# Shaping a nanobody against a Tat pathway signal sequence protein

The target is a protein from leotiomyceta annotated as Tat pathway signal sequence.

Target: MSPYAGGPSDEVDDAWHTLMSSISVRVTQEELEHNGNHRESVALPVGGGNMVWLGVFHQLHCLKMIRQMNYRDHYFSNQTEKAAKDMEVHINHCIEQLRQAVMCQPDTSFTTFVWTHSDPKPVLDVRRFERKCVDWSYFMEGVSSRVVSFEEVDELVNPYFNSTPKNA

Starting nanobody, numbered sequentially along the chain: QVQLVESGGGLVQAGGSLRLSCVVSGSSVRLSNMGWYRQAPGKQRELVAAISSGGSTKYVDSVKGRFTISKDNAKKTVYLQMNSLKPEDTADYFCNLEDKIFEYLDVWGQGTQVTVSS

The two are predicted to dock like this:
């Protein structure tokens, strides 16, 4: 059983949290410009570089948010009405981002169907799923030295604000 | 579902001390950006102290040296130790959990009243 699948539980939430812990990474200005961006992203005050999210983690973040919205009475029941409304807008944006991503790199592997003795219509054969995938552990090894922790992101301060701290 | 419950308020003489507690409940909620706010009658809610997930703290000038924010990750609890209390500290005190980037949470407790008599 996938550790990411299922309804709300500490185990599933912890798995998603750990997966998302690599969402923020540091890159150089040169790398930022090479990636076709407009040469700017928030600068990291310590350790050099600029903060970005790799696209795959942005997409995974969107999946996590959509999953949590499916259980909104569990995850979002104590939100203000404004925060709940803002979340609906964010979820719609997440769905569109994922639609674009899926269509950008269409997976042409086959989903197949079988006959069973219990259903008059074809049944999807989930047991014969084959997909050529990146070795995720190896990919993460290549990313790990760049990760900006949740704690480090939480410490970022907008240099244009001379404000009383709310959540430092 | 994420809930914040404050406790520890009450009536205290000027110069006295109180410790407020904020217990956070909910599936796999980490203590991200936490803060204590206060609101006196007829005034706007103001930040008193904040603590980041990494433990960094900030205080409004009027409480520096008198108040200390801390947390216990194992108990999912954030504390506000209030020493050398003044009548000006009289207010409802509220706990807030906020994560605008990763979890999209902005959760408030119901508040606990602190009254400092002269």
């Amino acid at each position: 059983m996938s550790p990411y699948a299922g309804g709300p539980s500490d185990e599933v939430d912890d798995a998603w949290h750990t997966l998302m812990s690599s969402i923020s990474v540091r890159v150089t200005q040169e790398e930022l410009e090479h990636n076709g961006n407009h040469r700017e992203s928030v600068a990291l005050p310590v350790g050099g570089g600029n903060m970005v999210w790799l696209g795959v983690f942005h997409q995974l973040h969107c999946l996590k948010m959509i999953r949590q919205m499916n259980y909104r009475d569990h995850y979002f029941s104590n939100q203000t009405e404004k925060a709940a409304k803002d979340m609906e807008v964010h979820i719609n944006h997440c769905i569109e981002q994922l639609r674009q991503a899926v269509m950008c790199q269409p997976d042409t592997s086959f989903t197949t169907f079988v006959w069973t003795h219990s259903d008059p219509k074809p049944v999807l054969d989930v047991r014969r799923f084959e997909r050529k995938c990146v070795d995720w552990s190896y990919f993460m090894e290549g990313v790990s030295s760049r990760v900006v922790s949740f704690e480090e992101v939480d410490e970022l301060v907008n240099p244009y604000f001379n404000s009383t701290p709310k959540n430092a | 579902q994420v809930q914040l419950v404050e406790s520890g308020g009450g009536l205290v003489q000027a110069g006295g001390s109180l410790r407020l507690s904020c217990v956070v409940s909910g599936s796999s909620v980490r203590l991200s950006n936490m803060g204590w706010y206060r609101q006196a009658p007829g005034k706007q809610r103001e930040l008193v102290a904040a603590i980041s997930s990494g433990g960094s703290t900030k205080y409004v000038d009027s409480v520096k040296g008198r108040f200390t924010i801390s947390k216990d990750n194992a108990k999912k609890t954030v504390y506000l130790q209030m020493n050398s209390l003044k009548p000006e500290d009289t207010a409802d005190y509220f706990c807030n959990l906020e994560d605008k980037i990763f979890e999209y949470l902005d959760v408030w407790g119901q508040g606990t009243q602190v009254t400092v008599s002269s």

Every structure and binding outcome here comes from computation, not from experiment.

## 1. Asp106→Tyr

Binder Asp106 lies in CDR3, and because the starting nanobody has no dependable pose, its partners are unknown. Tyrosine here gives a predicted loss and is dropped. This design is not reliably placed either, so no contact explains the result.

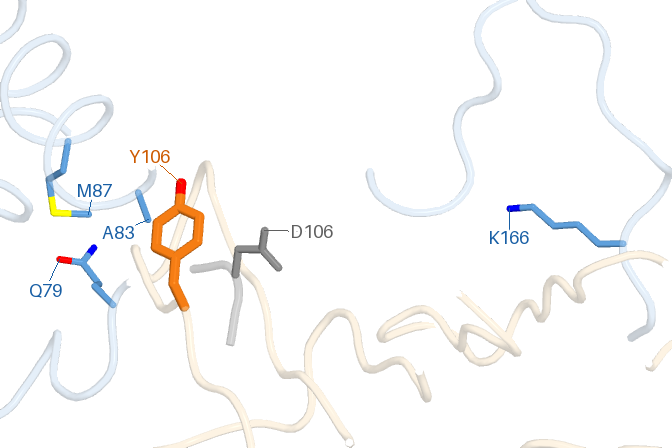
Asp106→Tyr, with the old side chain in gray, the new one in orange, and target Gln79, Ala83, Met87 and Lys166 in blue. Here and below, any dashes link polar atoms that lie close in one sampled model; the text goes by what most predictions agree on, which may be fewer bonds.

## 2. Arg30→Ser

Arg30, in the binder's CDR1, likewise has no assignable partners. Predicted binding is reduced with serine, and the starting sequence remains the incumbent. The pose is still unsettled, so any value in arginine's reach or charge is conjecture at this stage.

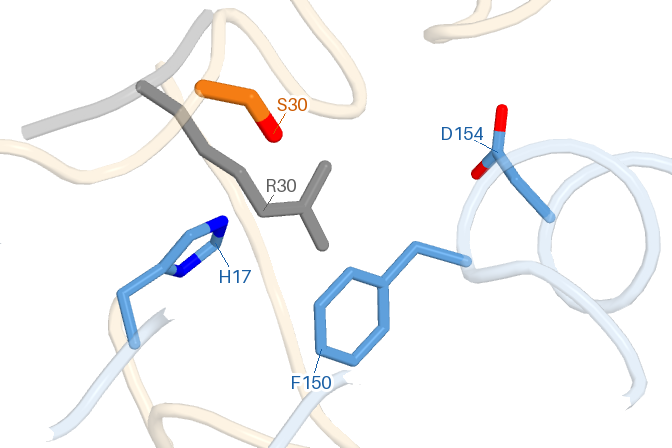
Arg30→Ser with target His17, Phe150 and Asp154.

## 3. Ser28→Asp

This swap puts a negative charge at binder Ser28, another CDR1 residue with undefined contacts. It underperforms in silico and is discarded. With no trustworthy pose, the cause stays open.

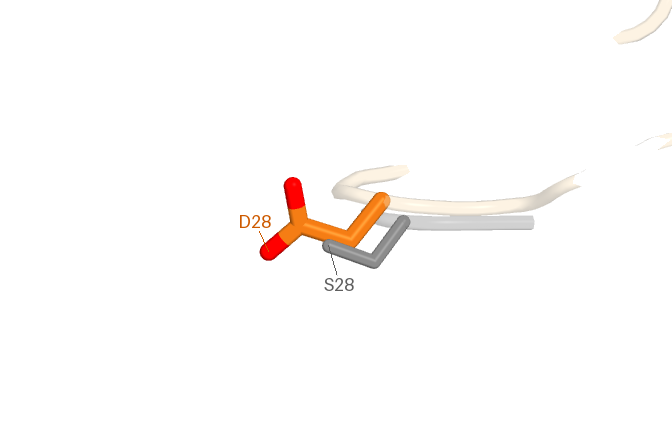
Ser28→Asp, with the old binder laid onto the new pose and no target residue near enough to draw.

## 4. Ser52→Arg

Binder Ser52, in CDR2 and also without known partners, gives way to a long, positive side chain. The modelled interface improves, and this design becomes the incumbent.

The nanobody now takes a defined pose, with Arg52 lying against target Glu155 and hydrogen-bonding to its backbone. This stretch of target helix is acidic, carrying Glu151, Asp154 and Glu155, so a positive hydrogen-bond donor plausibly helps anchor the loop.

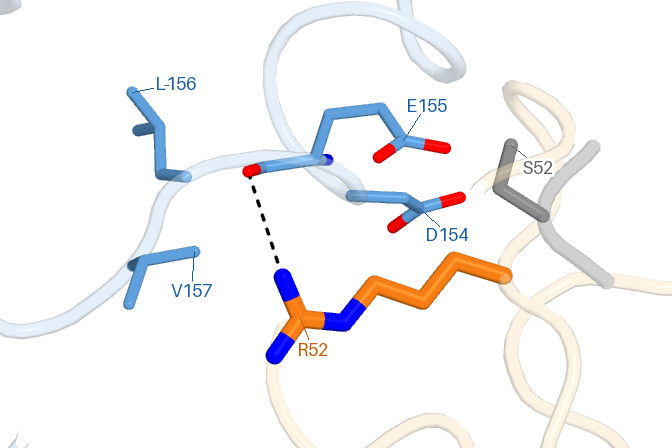
Ser52→Arg with target Asp154, Glu155, Leu156 and Val157.

## 5. Arg52→Asp

Here the charge is reversed at binder Arg52, which rests on target Glu155 and bonds to its backbone. The result is a large predicted loss, so arginine stays. The pose becomes uncertain again. Aspartate cannot donate the same hydrogen bond, and the acidic helix probably repels it.

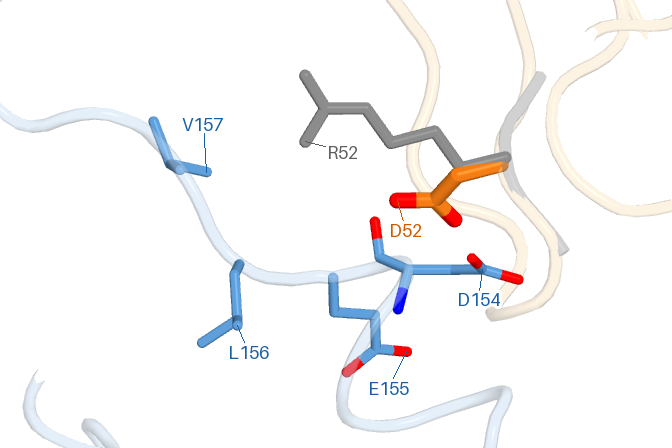
Arg52→Asp with target Asp154, Glu155, Leu156 and Val157.

## 6. Ser56→Tyr

Ser56 in the binder's CDR2 hydrogen-bonds to target Glu155 through both backbone and side chain. Tyrosine is expected to hurt and is not kept.

The ring leans on target Ser163 instead, and binder Gln1 and Val2 lose hydrogen bonds to target His74, Ser77 and Asn78. The new packing seems a poor trade for serine's compact grip on the glutamate.

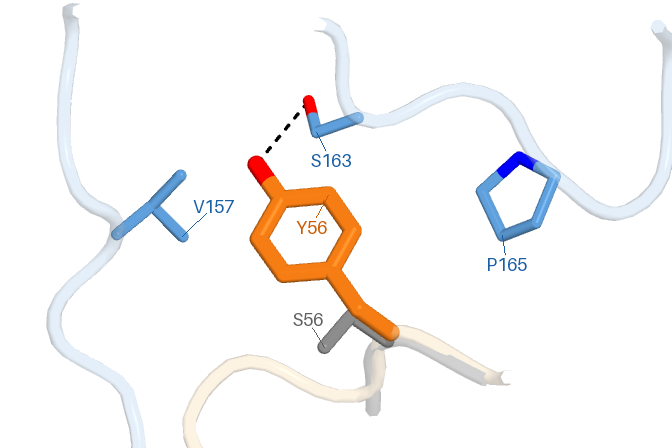
Ser56→Tyr with target Val157, Ser163 and Pro165, the old binder laid onto the new pose.

## 7. Ser56→Pro

The same binder serine, with its bonds to target Glu155, now becomes proline. The modelled interface deteriorates, and the incumbent stands.

Proline finds no lasting partner and the pose shifts. Binder Gln1 and Val2 lose bonds to target His74 and Asn78, and binder Arg30 leaves target His17. Proline has neither a backbone NH nor a hydroxyl, which supports the idea that this position serves to donate hydrogen bonds.

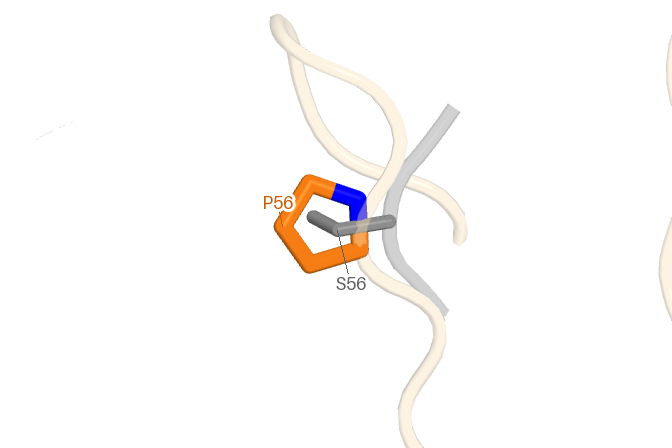
Ser56→Pro, with the old binder laid onto the new pose and no target residue within drawing range.

## 8. Asp106→Leu

In the incumbent, binder Asp106 hydrogen-bonds through its backbone to target Gln79. Predicted binding is sharply reduced with leucine, which is rejected.

No reliable pose remains. The contact alone does not explain this, since leucine has the same backbone groups. As tyrosine also lost ground here, a small polar or acidic side chain may support the shape of CDR3.

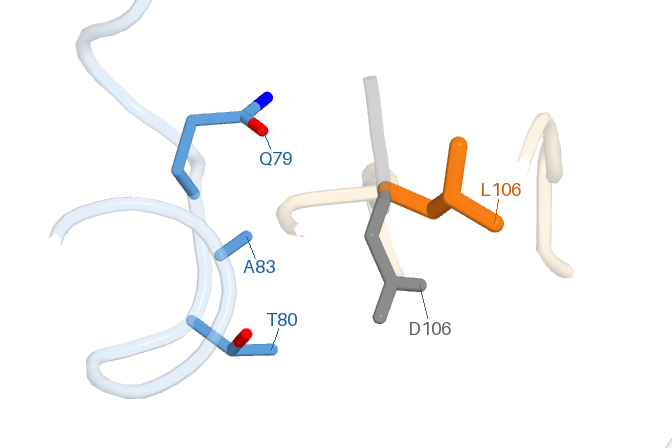
Asp106→Leu with target Gln79, Thr80 and Ala83, the variant laid onto the earlier design's pose.

## 9. Phe102→Arg

Phe102 of the binder's CDR3 nestles among target Ile23, Trp53, Phe150 and Val153. Arginine underperforms badly in silico, and phenylalanine is retained. The nanobody can no longer be placed with confidence, probably because this hydrophobic pocket offers nothing to offset burying a charge.

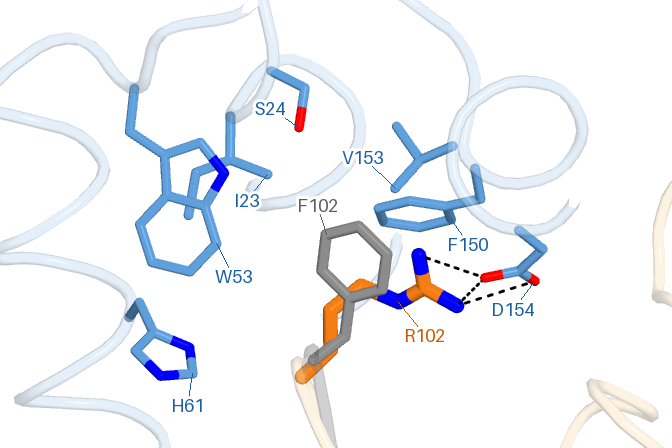
Phe102→Arg with target residues including Ile23, Trp53, Phe150 and Val153.

## 10. Ser28→Phe

Binder Ser28 now sits against target Asp13 and hydrogen-bonds to Asp14. Phenylalanine brings a predicted gain and is carried forward.

The ring gives up that bond but still touches target Asp13 and reaches His74 and Tyr75. The binder's N-terminus adjusts: Gln1 leaves target His74 and packs against Ser77 instead of bonding to it, while the backbone of binder Val2 gains a bond to that serine. Broader aromatic packing appears to outweigh the lost polar contacts.

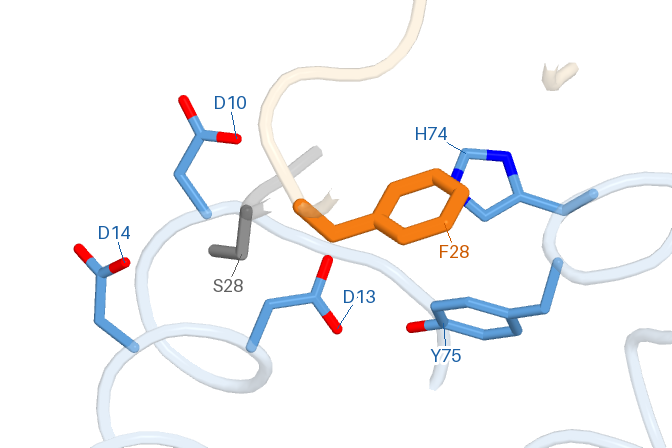
Ser28→Phe with target Asp10, Asp13, Asp14, His74 and Tyr75.

## 11. Phe28→Leu

Binder Phe28 spans target Asp13, His74 and Tyr75, and leucine offers hydrophobicity without the ring. A predicted loss follows, leaving Phe28 in place.

Leucine holds no steady contact. Binder Ser27 moves its hydrogen bond from target Asp10 to His74, and the binder's N-terminus largely reverts to its earlier arrangement. The patch seems to need a ring's reach and flat face.

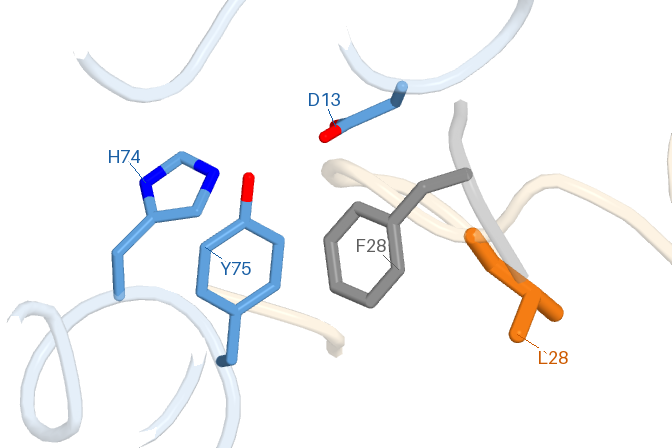
Phe28→Leu with target Asp13, His74 and Tyr75.

## 12. Asn33→Asp

Asn33 in the binder's CDR1 has no persistent target contact, and aspartate is nearly the same shape. The modelled interface deteriorates severely, and the swap is dropped.

The new carboxylate lies close to target Asp154, and binder Arg30 loses its packing with target His17. Repulsion between like charges is the likely cause: a residue need not touch the target to feel its charge.

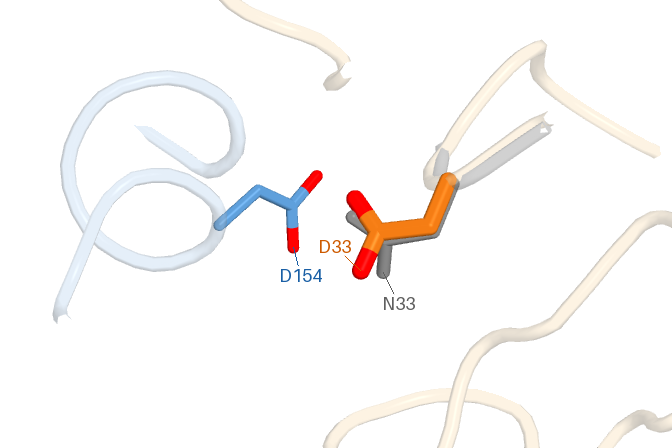
Asn33→Asp with target Asp154.

## 13. Ile101→Met

Binder Ile101, in CDR3, rests against target Trp53. With methionine, predicted binding is essentially unchanged, so the incumbent keeps isoleucine.

Methionine touches target Val153 as well as Trp53, and binder Tyr104 gains a hydrogen bond to target His90. The additions bring no clear benefit, and either hydrophobic residue appears adequate.

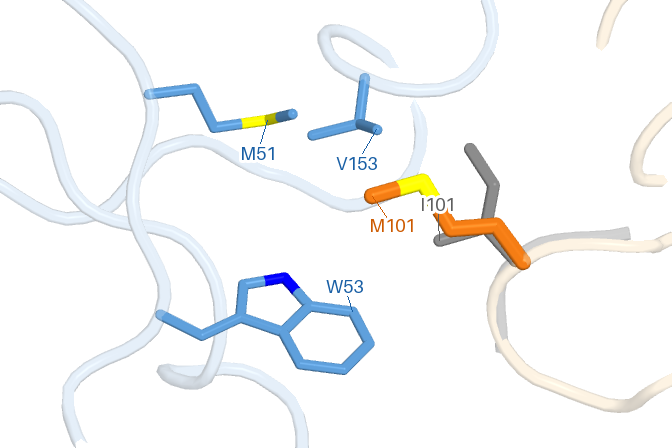
Ile101→Met with target Met51, Trp53 and Val153.

## 14. Tyr104→Arg

Tyr104 in the binder's CDR3 fits among target His61, Met65, Met87 and His90. This swap is expected to hurt, and tyrosine stays.

Arginine still meets target Met65, Met87 and His90 but misses His61. The binder's N-terminal hydrogen bonds rearrange, and its Phe28 loses target His74. A neutral ring probably suits this histidine and methionine lining better than a flexible cation.

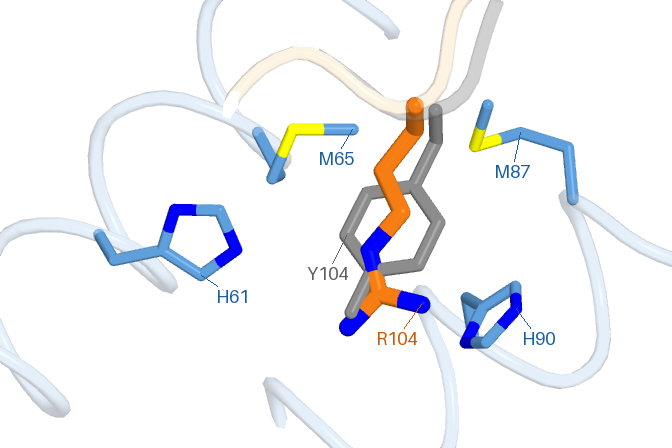
Tyr104→Arg with target His61, Met65, Met87 and His90.

## 15. Ser53→Gly

Binder Ser53, in CDR2, touches and hydrogen-bonds to target Asp154. The glycine design outperforms the incumbent in silico and replaces it.

Gly53 only grazes target Glu151, Asp154 and Glu155. Elsewhere, binder Arg30 gains a salt bridge to target Glu151, and binder Asp106 forms a backbone-to-backbone bond with target Thr80. Extra room or flexibility may let the loops settle more favorably.

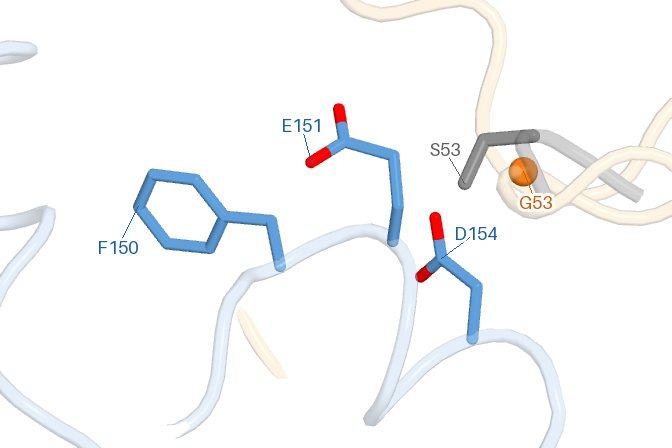
Ser53→Gly with target Phe150, Glu151 and Asp154.

## 16. Lys58→Asn

Lys58 of the binder's CDR2 just brushes target Lys166. Asparagine leaves predicted binding about level and is not adopted.

It packs against target Pro165, and the backbone of binder Gln1 gains a bond to target His74, but binder Asp106 loses its bond to target Thr80. These changes may simply cancel.

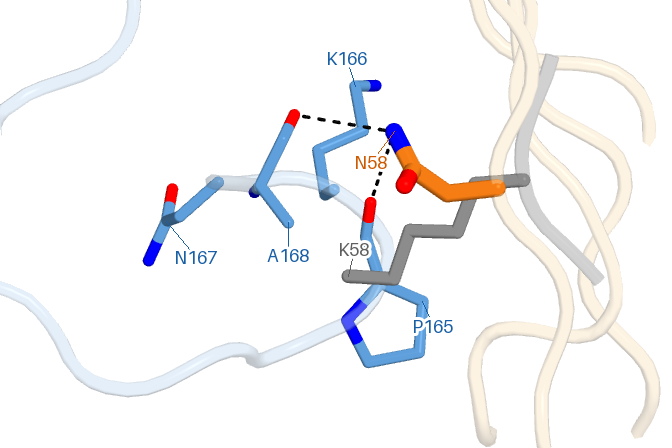
Lys58→Asn with target Pro165, Lys166, Asn167 and Ala168.

## 17. Tyr59→Ile

Binder Tyr59, also in CDR2, has no stable partner on the target. The swap is roughly neutral in silico, and the incumbent holds. Isoleucine makes no steady contact either, although binder Asn33 now meets target Lys166. The position appears peripheral.

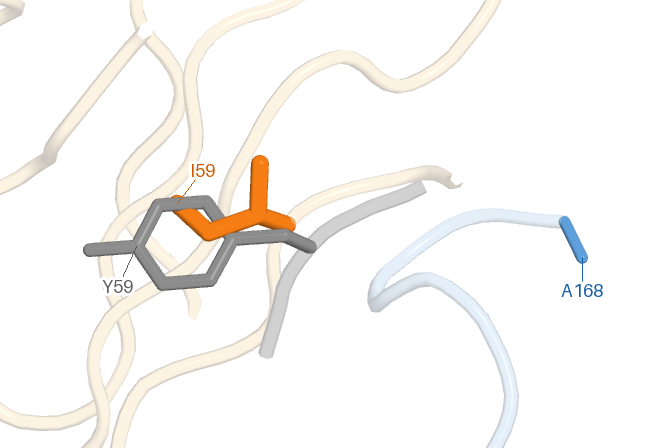
Tyr59→Ile with target Ala168.

## What this target wants from a binder

The best design overall is design 15, carrying Ser28→Phe + Ser52→Arg + Ser53→Gly. It shows a large predicted gain over the start and a confidently modelled interface.

Final nanobody: QVQLVESGGGLVQAGGSLRLSCVVSGSFVRLSNMGWYRQAPGKQRELVAAIRGGGSTKYVDSVKGRFTISKDNAKKTVYLQMNSLKPEDTADYFCNLEDKIFEYLDVWGQGTQVTVSS

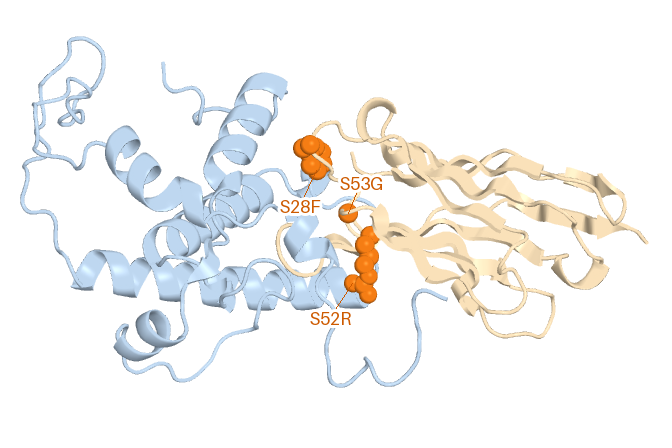
The final complex, with the target in pale blue, the binder in pale orange and the side chains that differ from the start as orange spheres.

The predictions favor aromatic side chains at three binder positions. Phe102 fills the target pocket of Ile23, Trp53, Phe150 and Val153; Tyr104 occupies its histidine and methionine patch; and Phe28 covers target His74 and Tyr75. Alongside, binder position 101 accepts isoleucine or methionine. Binder Leu105 packs against target Phe76 and binder Glu103 pairs with target Lys64, though neither was varied.

Facing the target's acidic helix, the predictions favor positive charge and hydrogen-bond donors. Binder Arg30 forms salt bridges with target Glu151 and Asp154. Binder Arg52 lies on target Glu155 and, in the final model, bonds to the backbone of Leu156. Small residues suit the adjoining binder turn, where glycine is preferred to serine at 53, and Gly54, Gly55 and Ser56 all bond to target Glu155. Binder Asp106, whose backbone holds target Gln79 and Thr80, is also worth keeping.

The binder changes that the predictions most strongly disfavor are aspartate at 33 or 52, arginine at 102 and leucine at 106. They also argue against serine at 30, aspartate or leucine at 28, tyrosine or proline at 56, arginine at 104 and tyrosine at 106.